User: My starting design is a 64-residue minibinder against a bacterial 2Fe-2S ferredoxin-type domain-containing protein. How does it sit on the target?

Target: MPRVTFVDSDQVSTTMCVDSGTSVMDASMEAGLDGIRADCAGNLMCATCHVYVDSEWLRLLGEREPEEEMLLDETSAPRTEASRLSCQIVLTDELDGITVRFPAEQ

Starting design: SKERRRIKRLKKEAKKIYKKMMKSKNEEARYVMTRLYERFQAQGDLKAVKAFLRTTKKILKKYQ

Structure prediction before any mutation:
């Protein structure tokens, strides 16, 4: 079961194991964390599941769909090269140990 | 019901936004809006409809 670590804006870390195929968005909600709003429930129609992905993991993520590219420009917190929509990050064994950071706002 | 009427009204607004975006000269914006609208049409709840409208109004403002 891959592990994911969430770091909030206060630098508090939460680590959990989830089944392969679980999105990072869904994992955060299973953990009861407040860092993601998920207004569209991961249907890729909103920008409210924004996270910053630690640089060592960025190369392992798939390419952004055109919708994700455009939606990332509409996030409340600044878009950076580390920005992804967490509903689009599907946890696999290759991503075991991935760290993501909640932006200060959604 | 009141909620059903509200969703219907918001869906009409969403269709207007879609139609306005389809007049954009930006091919990528038209493509993205088409995919967003298709996902939106599969949704039935008020939260998803509101989220779509909030997001696509921002996109339309940028690309119209």
């Amino acid at each position: 079961m891959p592990r994911v670590t969430f770091v909030d804006s206060d630098q508090v870390s939460t680590t959990m194991c989830v089944d392969s195929g679980t999105s990072v968005m869904d994992a955060s909600m299973e953990a009861g964390l407040d860092g993601i709003r998920a207004d569209c429930a991961g249907n890729l129609m909103c920008a409210t599941c924004h996270v910053y992905v630690d640089s060592e993991w960025l190369r392992l993520l798939g390419e952004r769909e055109p919708e994700e590219e455009m939606l990332l420009d509409e996030t409340s917190a600044p878009r950076t090269e580390a920005s992804r929509l967490s509903c689009q990050i599907v946890l696999t064994d290759e991503l075991d140990g991935i760290t993501v950071r909640f932006p200060a706002e959604q | 019901s009141k909620e059903r009427r509200r969703i219907k009204r918001l869906k009409k607004e969403a269709k207007k936004i879609y139609k306005k975006m389809m007049k954009s000269k930006n091919e990528e914006a038209r493509y993205v809006m088409t995919r967003l609208y298709e996902r939106f049409q599969a949704q039935g709840d008020l939260k998803a409809v509101k989220a779509f409208l909030r997001t696509t109004k921002k996109i339309l403002k940028k690309y119209q």

Expert: Every structure and binding outcome discussed here is computed rather than measured. The binder lays its second and third helices against the target. From helix 2, Y31, V32 and L36 cover a surface formed by the target's M45, P66, E67 and M70, while R35 and R39 form salt bridges with target E67. From helix 3, K47, A51 and R54 meet D39 in a target loop, and K58, I59 and K62 gather around target E74.

User: With that as the template, what does L36Q do?

Expert: Binder L36, in helix 2, rests against target M45 and E67. The mutation is predicted to weaken binding. Glutamine trades those contacts for a hydrogen bond to the backbone of target L44, and binder K58 loses its packing with target E74. The polar bond probably fails to repay the lost hydrophobic contact, and the template stays.

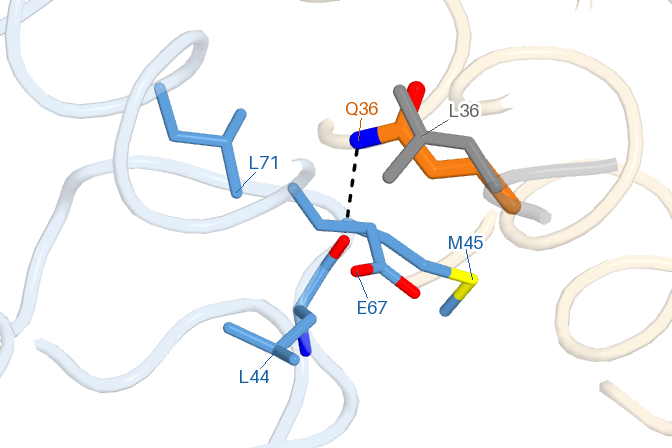
L36Q is shown with the old side chain in gray, the new one in orange, and target L44, M45, E67 and L71 in blue. In every panel, a dashed line is a polar contact in that particular model; the discussion ignores those that don't recur across predictions.

User: What about K47R+I59M?

Expert: Both sit in helix 3, where K47 touches target D39 and I59 lies against target M70 and E74. This variant is predicted to strengthen binding and becomes the template. R47 adds a salt bridge with D39 and a hydrogen bond to the backbone of target R37, while M59 keeps isoleucine's partners. Binder E28 also reaches target M70, and binder K62 packs against E74 and bonds to the backbone of target D73. Arginine's broad hydrogen-bonding group may suit the loop, though neither mutation can be credited alone.

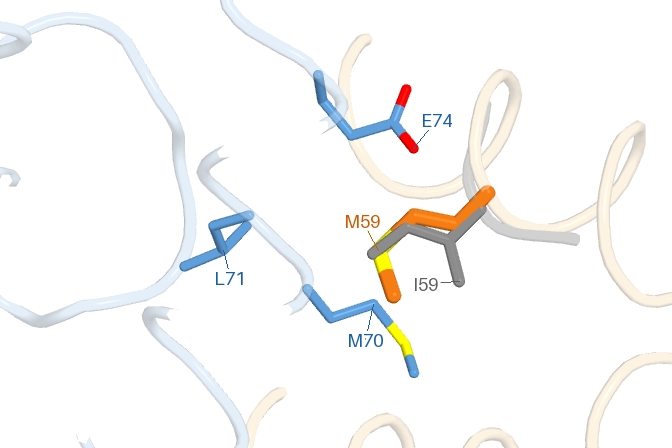
I59M is shown with target M70, L71 and E74.

User: How does A29L+L36H fare?

Expert: In helix 2, A29 grazes target M70, and L36 now contacts target M45, E67 and L71. The pair is predicted to weaken binding sharply and is dropped. No reliable pose emerges, so there are no new contacts to interpret. A polar ring may fit position 36 poorly, or leucine may crowd position 29.

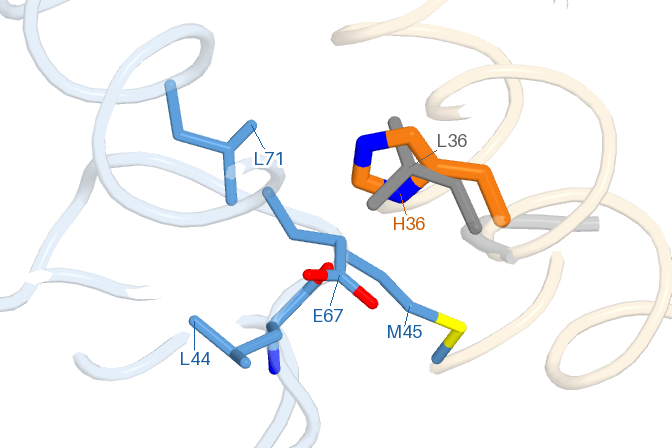
L36H appears beside target L44, M45, E67 and L71.

User: And E28L+L36Q?

Expert: E28, in helix 2, leans on target M70, and L36 has the partners just described. Together the mutations are predicted to weaken binding greatly, so neither is kept. L28 still meets M70, and Q36 again bonds to the backbone of target L44. Binder T55 shifts from target E74 to M45, and binder K62 loses its recently gained contacts. Glutamine is a likely contributor, since it is unfavorable alone.

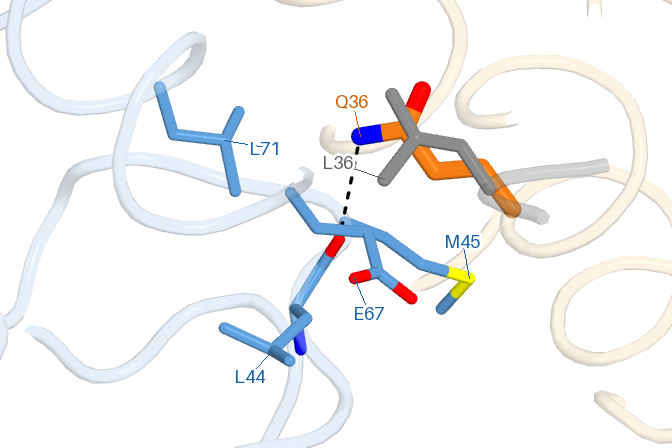
L36Q is drawn with target L44, M45, E67 and L71.

User: What happens with K8R+F40L?

Expert: K8, in helix 1, has no lasting contact with the target, and F40, in helix 2, only brushes target M45. The variant is predicted to strengthen binding, and both mutations join the template. R8 remains off the interface and L40 still only brushes M45, so the contacts do not explain the gain.

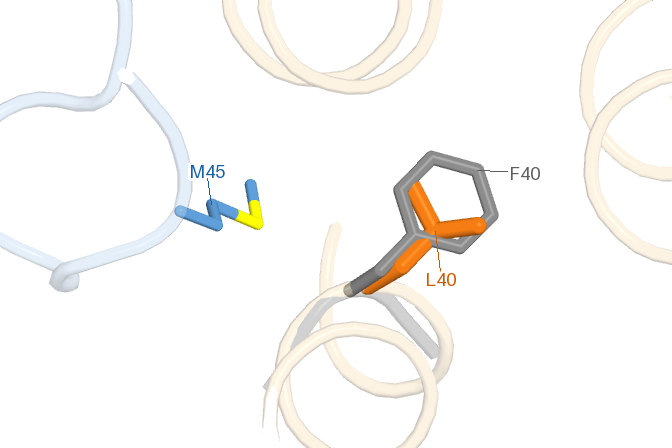
F40L is shown next to target M45.

User: What does Y31R+Y63R do?

Expert: Y31 in helix 2 covers target P66, and Y63 in helix 3 covers target M70. Replacing both is predicted to weaken binding, so the tyrosines stay. R31 makes no stable contact and R63 hardly reaches M70. Binder E28 also leaves M70, although binder M59 gains target L71. Aromatic rings probably suit these nonpolar side chains better than charged groups do.

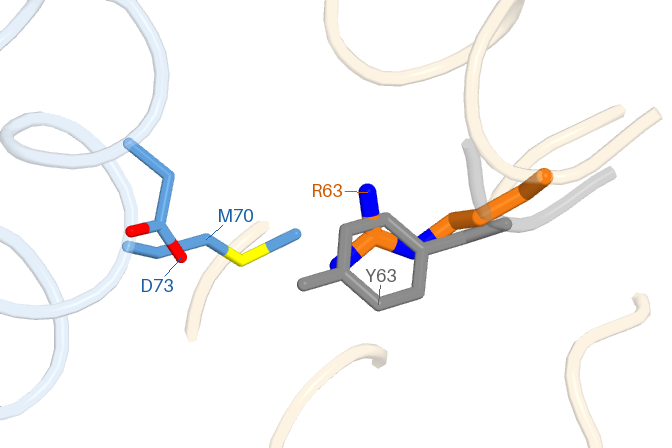
Y63R appears with target M70 and D73.

User: How about K58Y+K62T?

Expert: In helix 3, K58 skims target E74, while K62 packs and forms a salt bridge with it and bonds to the backbone of target D73. This variant is predicted to weaken binding substantially and is set aside. Y58 lies against E74, but T62 loses hold of the target. Despite new backbone bonds elsewhere, binder R47 loses its salt bridge and binder L36 leaves target E67 and L71. Removing positive charge beside an acidic patch is a plausible cause.

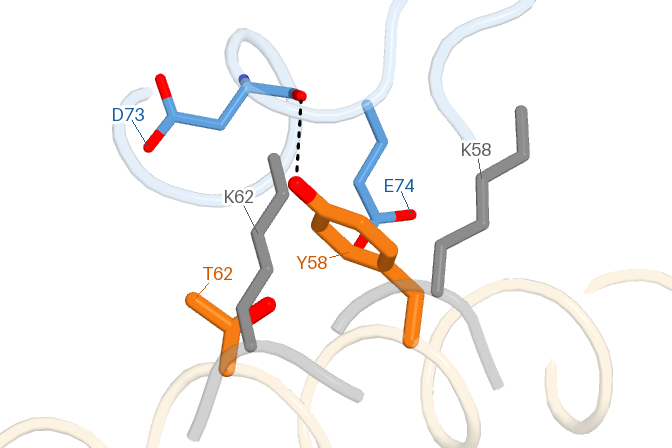
K58Y+K62T is shown with target D73 and E74.

User: What comes of V32F?

Expert: V32, in helix 2, nestles among target P66, E67 and M70. Phenylalanine is predicted to weaken binding markedly, so valine remains. The ring keeps E67 and M70 but exchanges P66 for target L71, while binder L36 loses E67 and L71. The larger side chain seems to displace its neighbor.

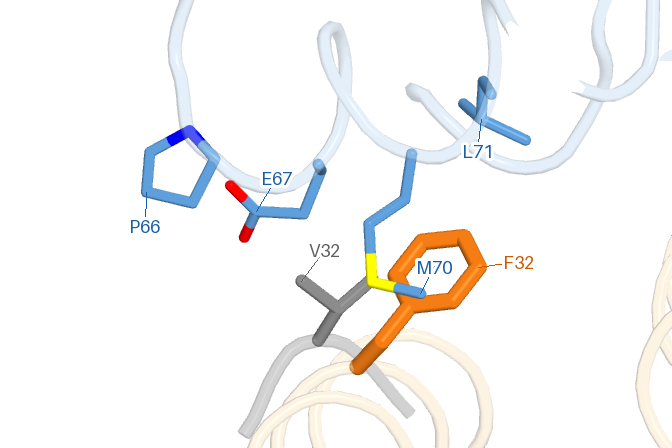
V32F is drawn among target P66, E67, M70 and L71.

User: And R39W+L40Y?

Expert: R39, in helix 2, lies along target L44, M45 and E67, forms a salt bridge with E67 and bonds to the backbone of target N43. Binder L40 lightly touches M45. The combination is predicted to weaken binding severely and is discarded. The model cannot place this binder with confidence. Losing arginine's polar interactions could be responsible, as could the bulk of adjacent rings.

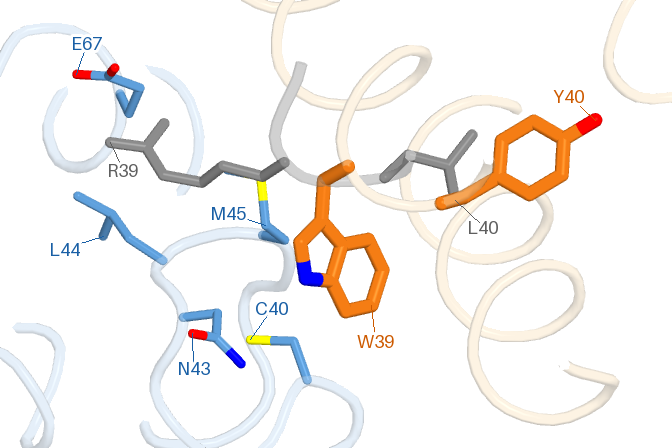
R39W+L40Y appears with target C40, N43, L44, M45 and E67.

User: What about E28L+G44D?

Expert: E28 touches target M70, while G44, in the binder loop between helices 2 and 3, has no regular target partner. Predicted binding is essentially unchanged, and so is the template. L28 keeps the M70 contact and D44 finds no partner, which suggests that this contact does not need glutamate's charge.

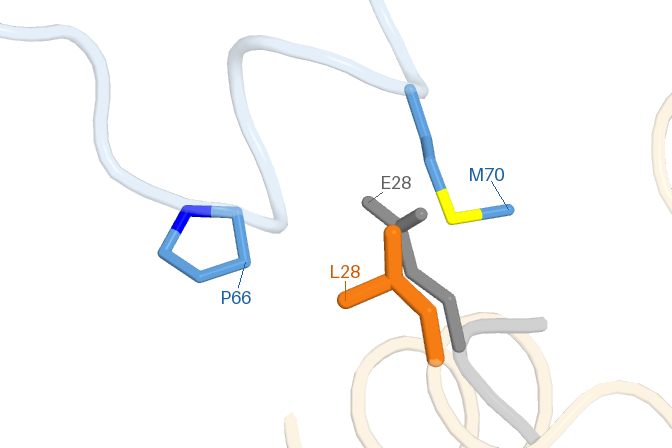
E28L is shown beside target P66 and M70.

User: How does Y37M+T55I compare?

Expert: Y37 in helix 2 makes no persistent target contact, and T55 in helix 3 sits against target C46 and E74. The pair is predicted to weaken binding and is not carried forward. I55 keeps E74 but swaps C46 for target L71, which binder L36 loses. Binder R39 and K62 also shed some contact. Isoleucine may compete with L36 for space, though Y37M could contribute.

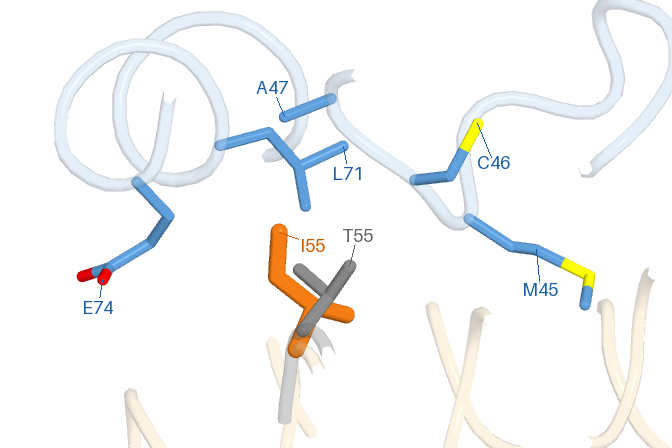
T55I is drawn with target M45, C46, A47, L71 and E74.

User: What does K58I do on its own?

Expert: Binder K58 has only a glancing contact with target E74. The mutation is predicted to weaken binding considerably, so lysine stays. I58 packs against E74, but binder T55 moves from target C46 and E74 toward M45 and L71, and binder L36 loses L71. As with K58Y, the likely lesson is that positive charge serves this acidic surface better than extra packing.

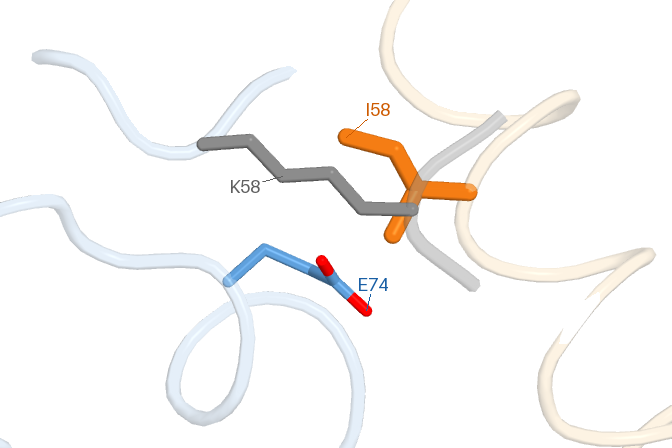
K58I appears next to target E74.

User: And A51I?

Expert: A51, in helix 3, lies against target D39. Isoleucine here is predicted to weaken binding greatly and is not adopted. It keeps D39 and reaches target M45, and new backbone bonds form nearby, but binder L36 loses target E67 and L71, and binder E28 slides from target M70 to P66. Added bulk against the loop probably shifts how helix 2 sits.

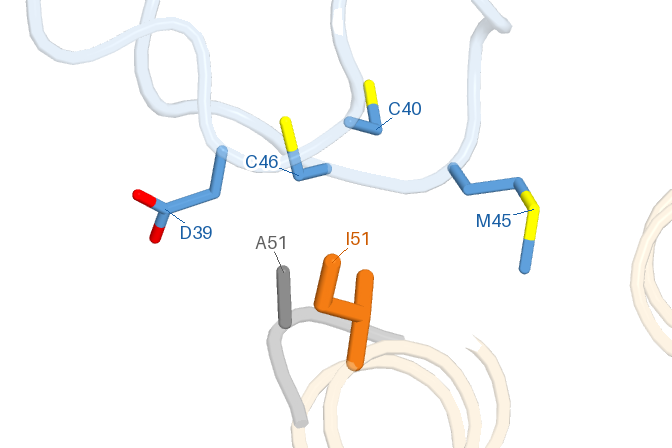
A51I is shown with target D39, C40, M45 and C46.

User: What about A51I+R54Q?

Expert: A51 touches target D39, and binder R54, a turn along the helix, forms a salt bridge with D39 while lying near the target's positive R37. This variant is predicted to weaken binding sharply too, leaving the template as it is. I51 contacts target D39, C40 and M45, Q54 disengages, and binder L36 again loses its partners. Any relief of charge repulsion apparently cannot offset the bulk and the missing salt bridge.

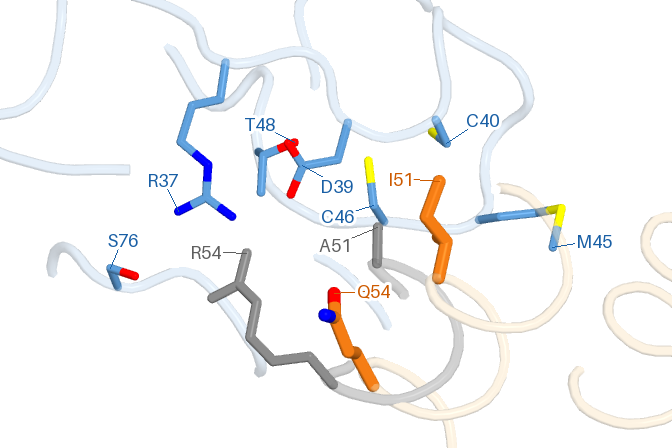
A51I+R54Q is drawn with target residues including R37, D39, C40 and M45.

User: How does R39G+R47K fare?

Expert: Binder R39 spans target N43, L44, M45 and E67, and binder R47 holds target D39 and the R37 backbone. These mutations are predicted to weaken binding by a wide margin, so both arginines stay. G39 scarcely touches M45, and K47 keeps the salt bridge but lacks the backbone bond. The lost interactions probably matter, and glycine may also destabilize helix 2.

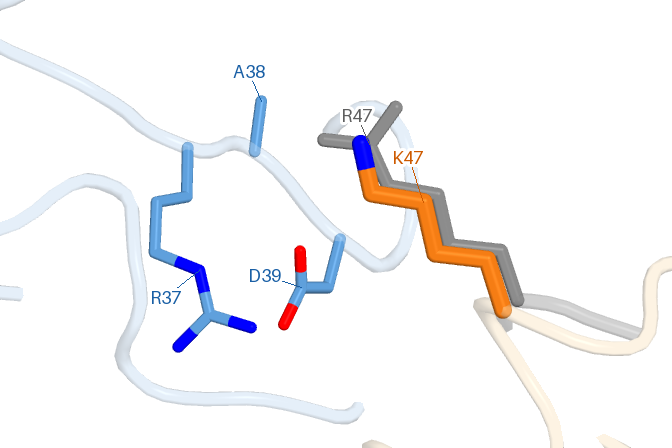
R47K appears with target R37, A38 and D39.

User: What happens with A48P?

Expert: A48, near the start of helix 3, makes faint contact with target D39, C40 and M45. Proline is predicted to strengthen binding and enters the template. Its own contacts remain faint, but binder A51 now also packs against C40. Proline is often tolerated in a helix's first turn, and it may steady the backbone facing the target loop.

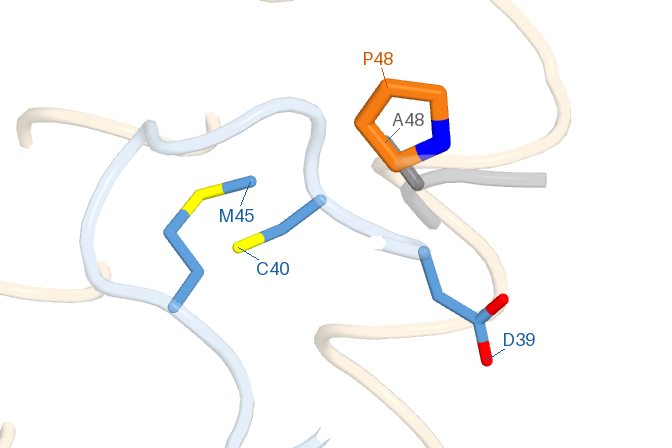
A48P is shown beside target D39, C40 and M45.

User: And L40V+T55L?

Expert: Binder L40 grazes target M45, and binder T55 contacts target C46 and E74. The variant is predicted to weaken binding substantially and is dropped. V40 packs against M45, while L55 meets target M45, L71 and E74 but not C46. Binder L36 moves from target E67 and L71 to M45, and binder M59 leaves target M70. The resemblance to T55I suggests crowding at position 55, although neither substitution appears alone.

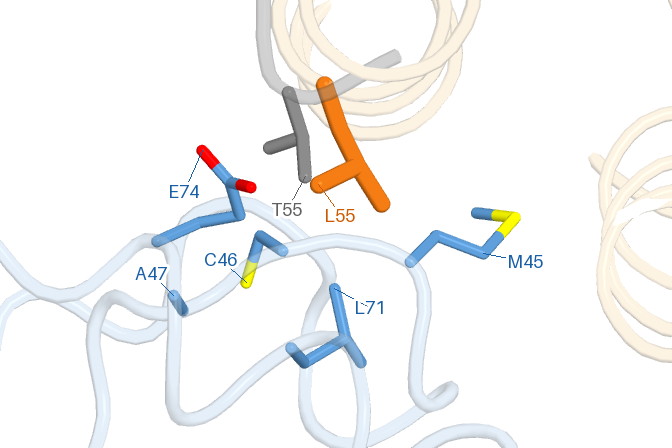
T55L is drawn with target M45, C46, A47, L71 and E74.

User: What does T56H do?

Expert: T56, in helix 3, has no consistent target contact. Histidine is predicted to weaken binding markedly, so threonine is retained. H56 just reaches target M45 and L71, while binder E28, L36 and R39 lose their links to target M70, L71 and N43, respectively. The ring may intrude enough to unsettle helix 2.

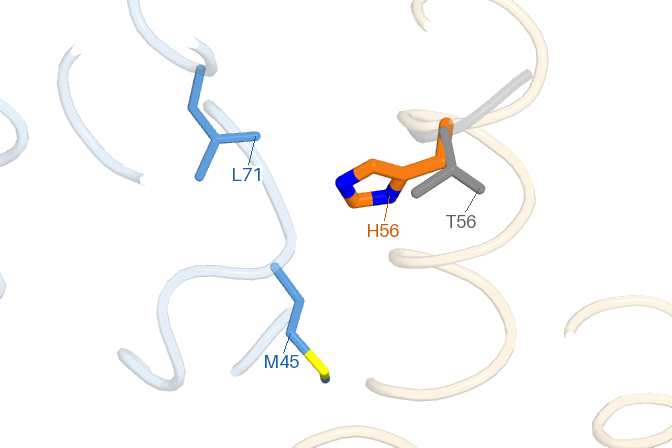
T56H appears with target M45 and L71.

User: How about R39I+R47K?

Expert: Binder R39 ties target E67 to the loop at N43, L44 and M45, and binder R47 engages target R37 and D39. The pair is predicted to weaken binding greatly and is not kept. I39 touches only M45, K47 meets D39 without a salt bridge, and binder L36 loses target L71. Hydrophobic contact seems a poor substitute for the arginines' polar interactions, though their separate shares are unresolved.

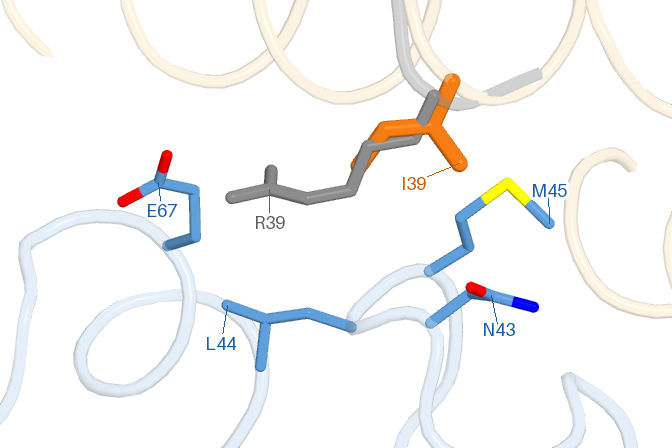
R39I is shown with target N43, L44, M45 and E67.

User: Which design is best overall?

Expert: The template carrying K8R+F40L+K47R+A48P+I59M is predicted to bind far more strongly than the starting design, with a confidently modelled interface.

Its sequence is: SKERRRIRRLKKEAKKIYKKMMKSKNEEARYVMTRLYERLQAQGDLRPVKAFLRTTKKMLKKYQ

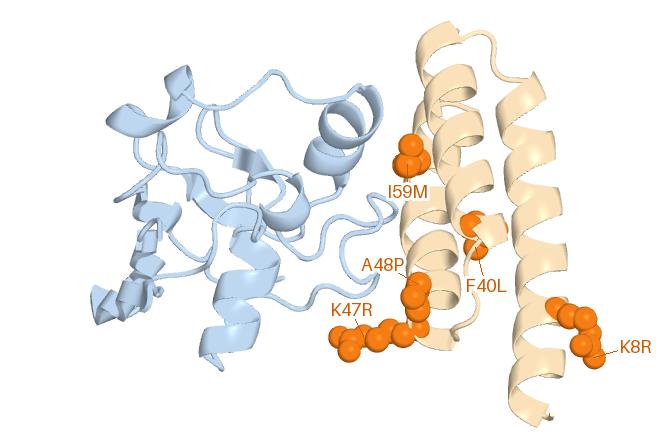
The whole final complex is shown with the target in pale blue, the binder in pale orange, and side chains that differ from the start as orange spheres.

User: So what does this target want from a binder?

Expert: The predictions favor positive side chains facing its acidic sites: binder R35 and R39 at target E67, binder R47 and R54 at target D39, and binder K58 and K62 at target E74. Several of these also reach the target backbone, so length and hydrogen bonding probably matter alongside charge.

Among those sites, they favor closely fitted nonpolar packing. Binder V32, L36 and M59, flanked by Y31 and Y63, cover the target's helical surface around P66, M70 and L71, while binder Q43 and F52 meet target M45. Compact residues are preferred at binder positions 51, 55 and 56, and proline at 48.

The predictions argue against polar replacements for binder L36, swapping both interface tyrosines for arginine, removing the positive charges that face acidic residues, and adding bulk at positions 32, 51, 56 and probably 55. Larger side chains there gain contacts of their own but repeatedly cost binder L36 its place against target L71.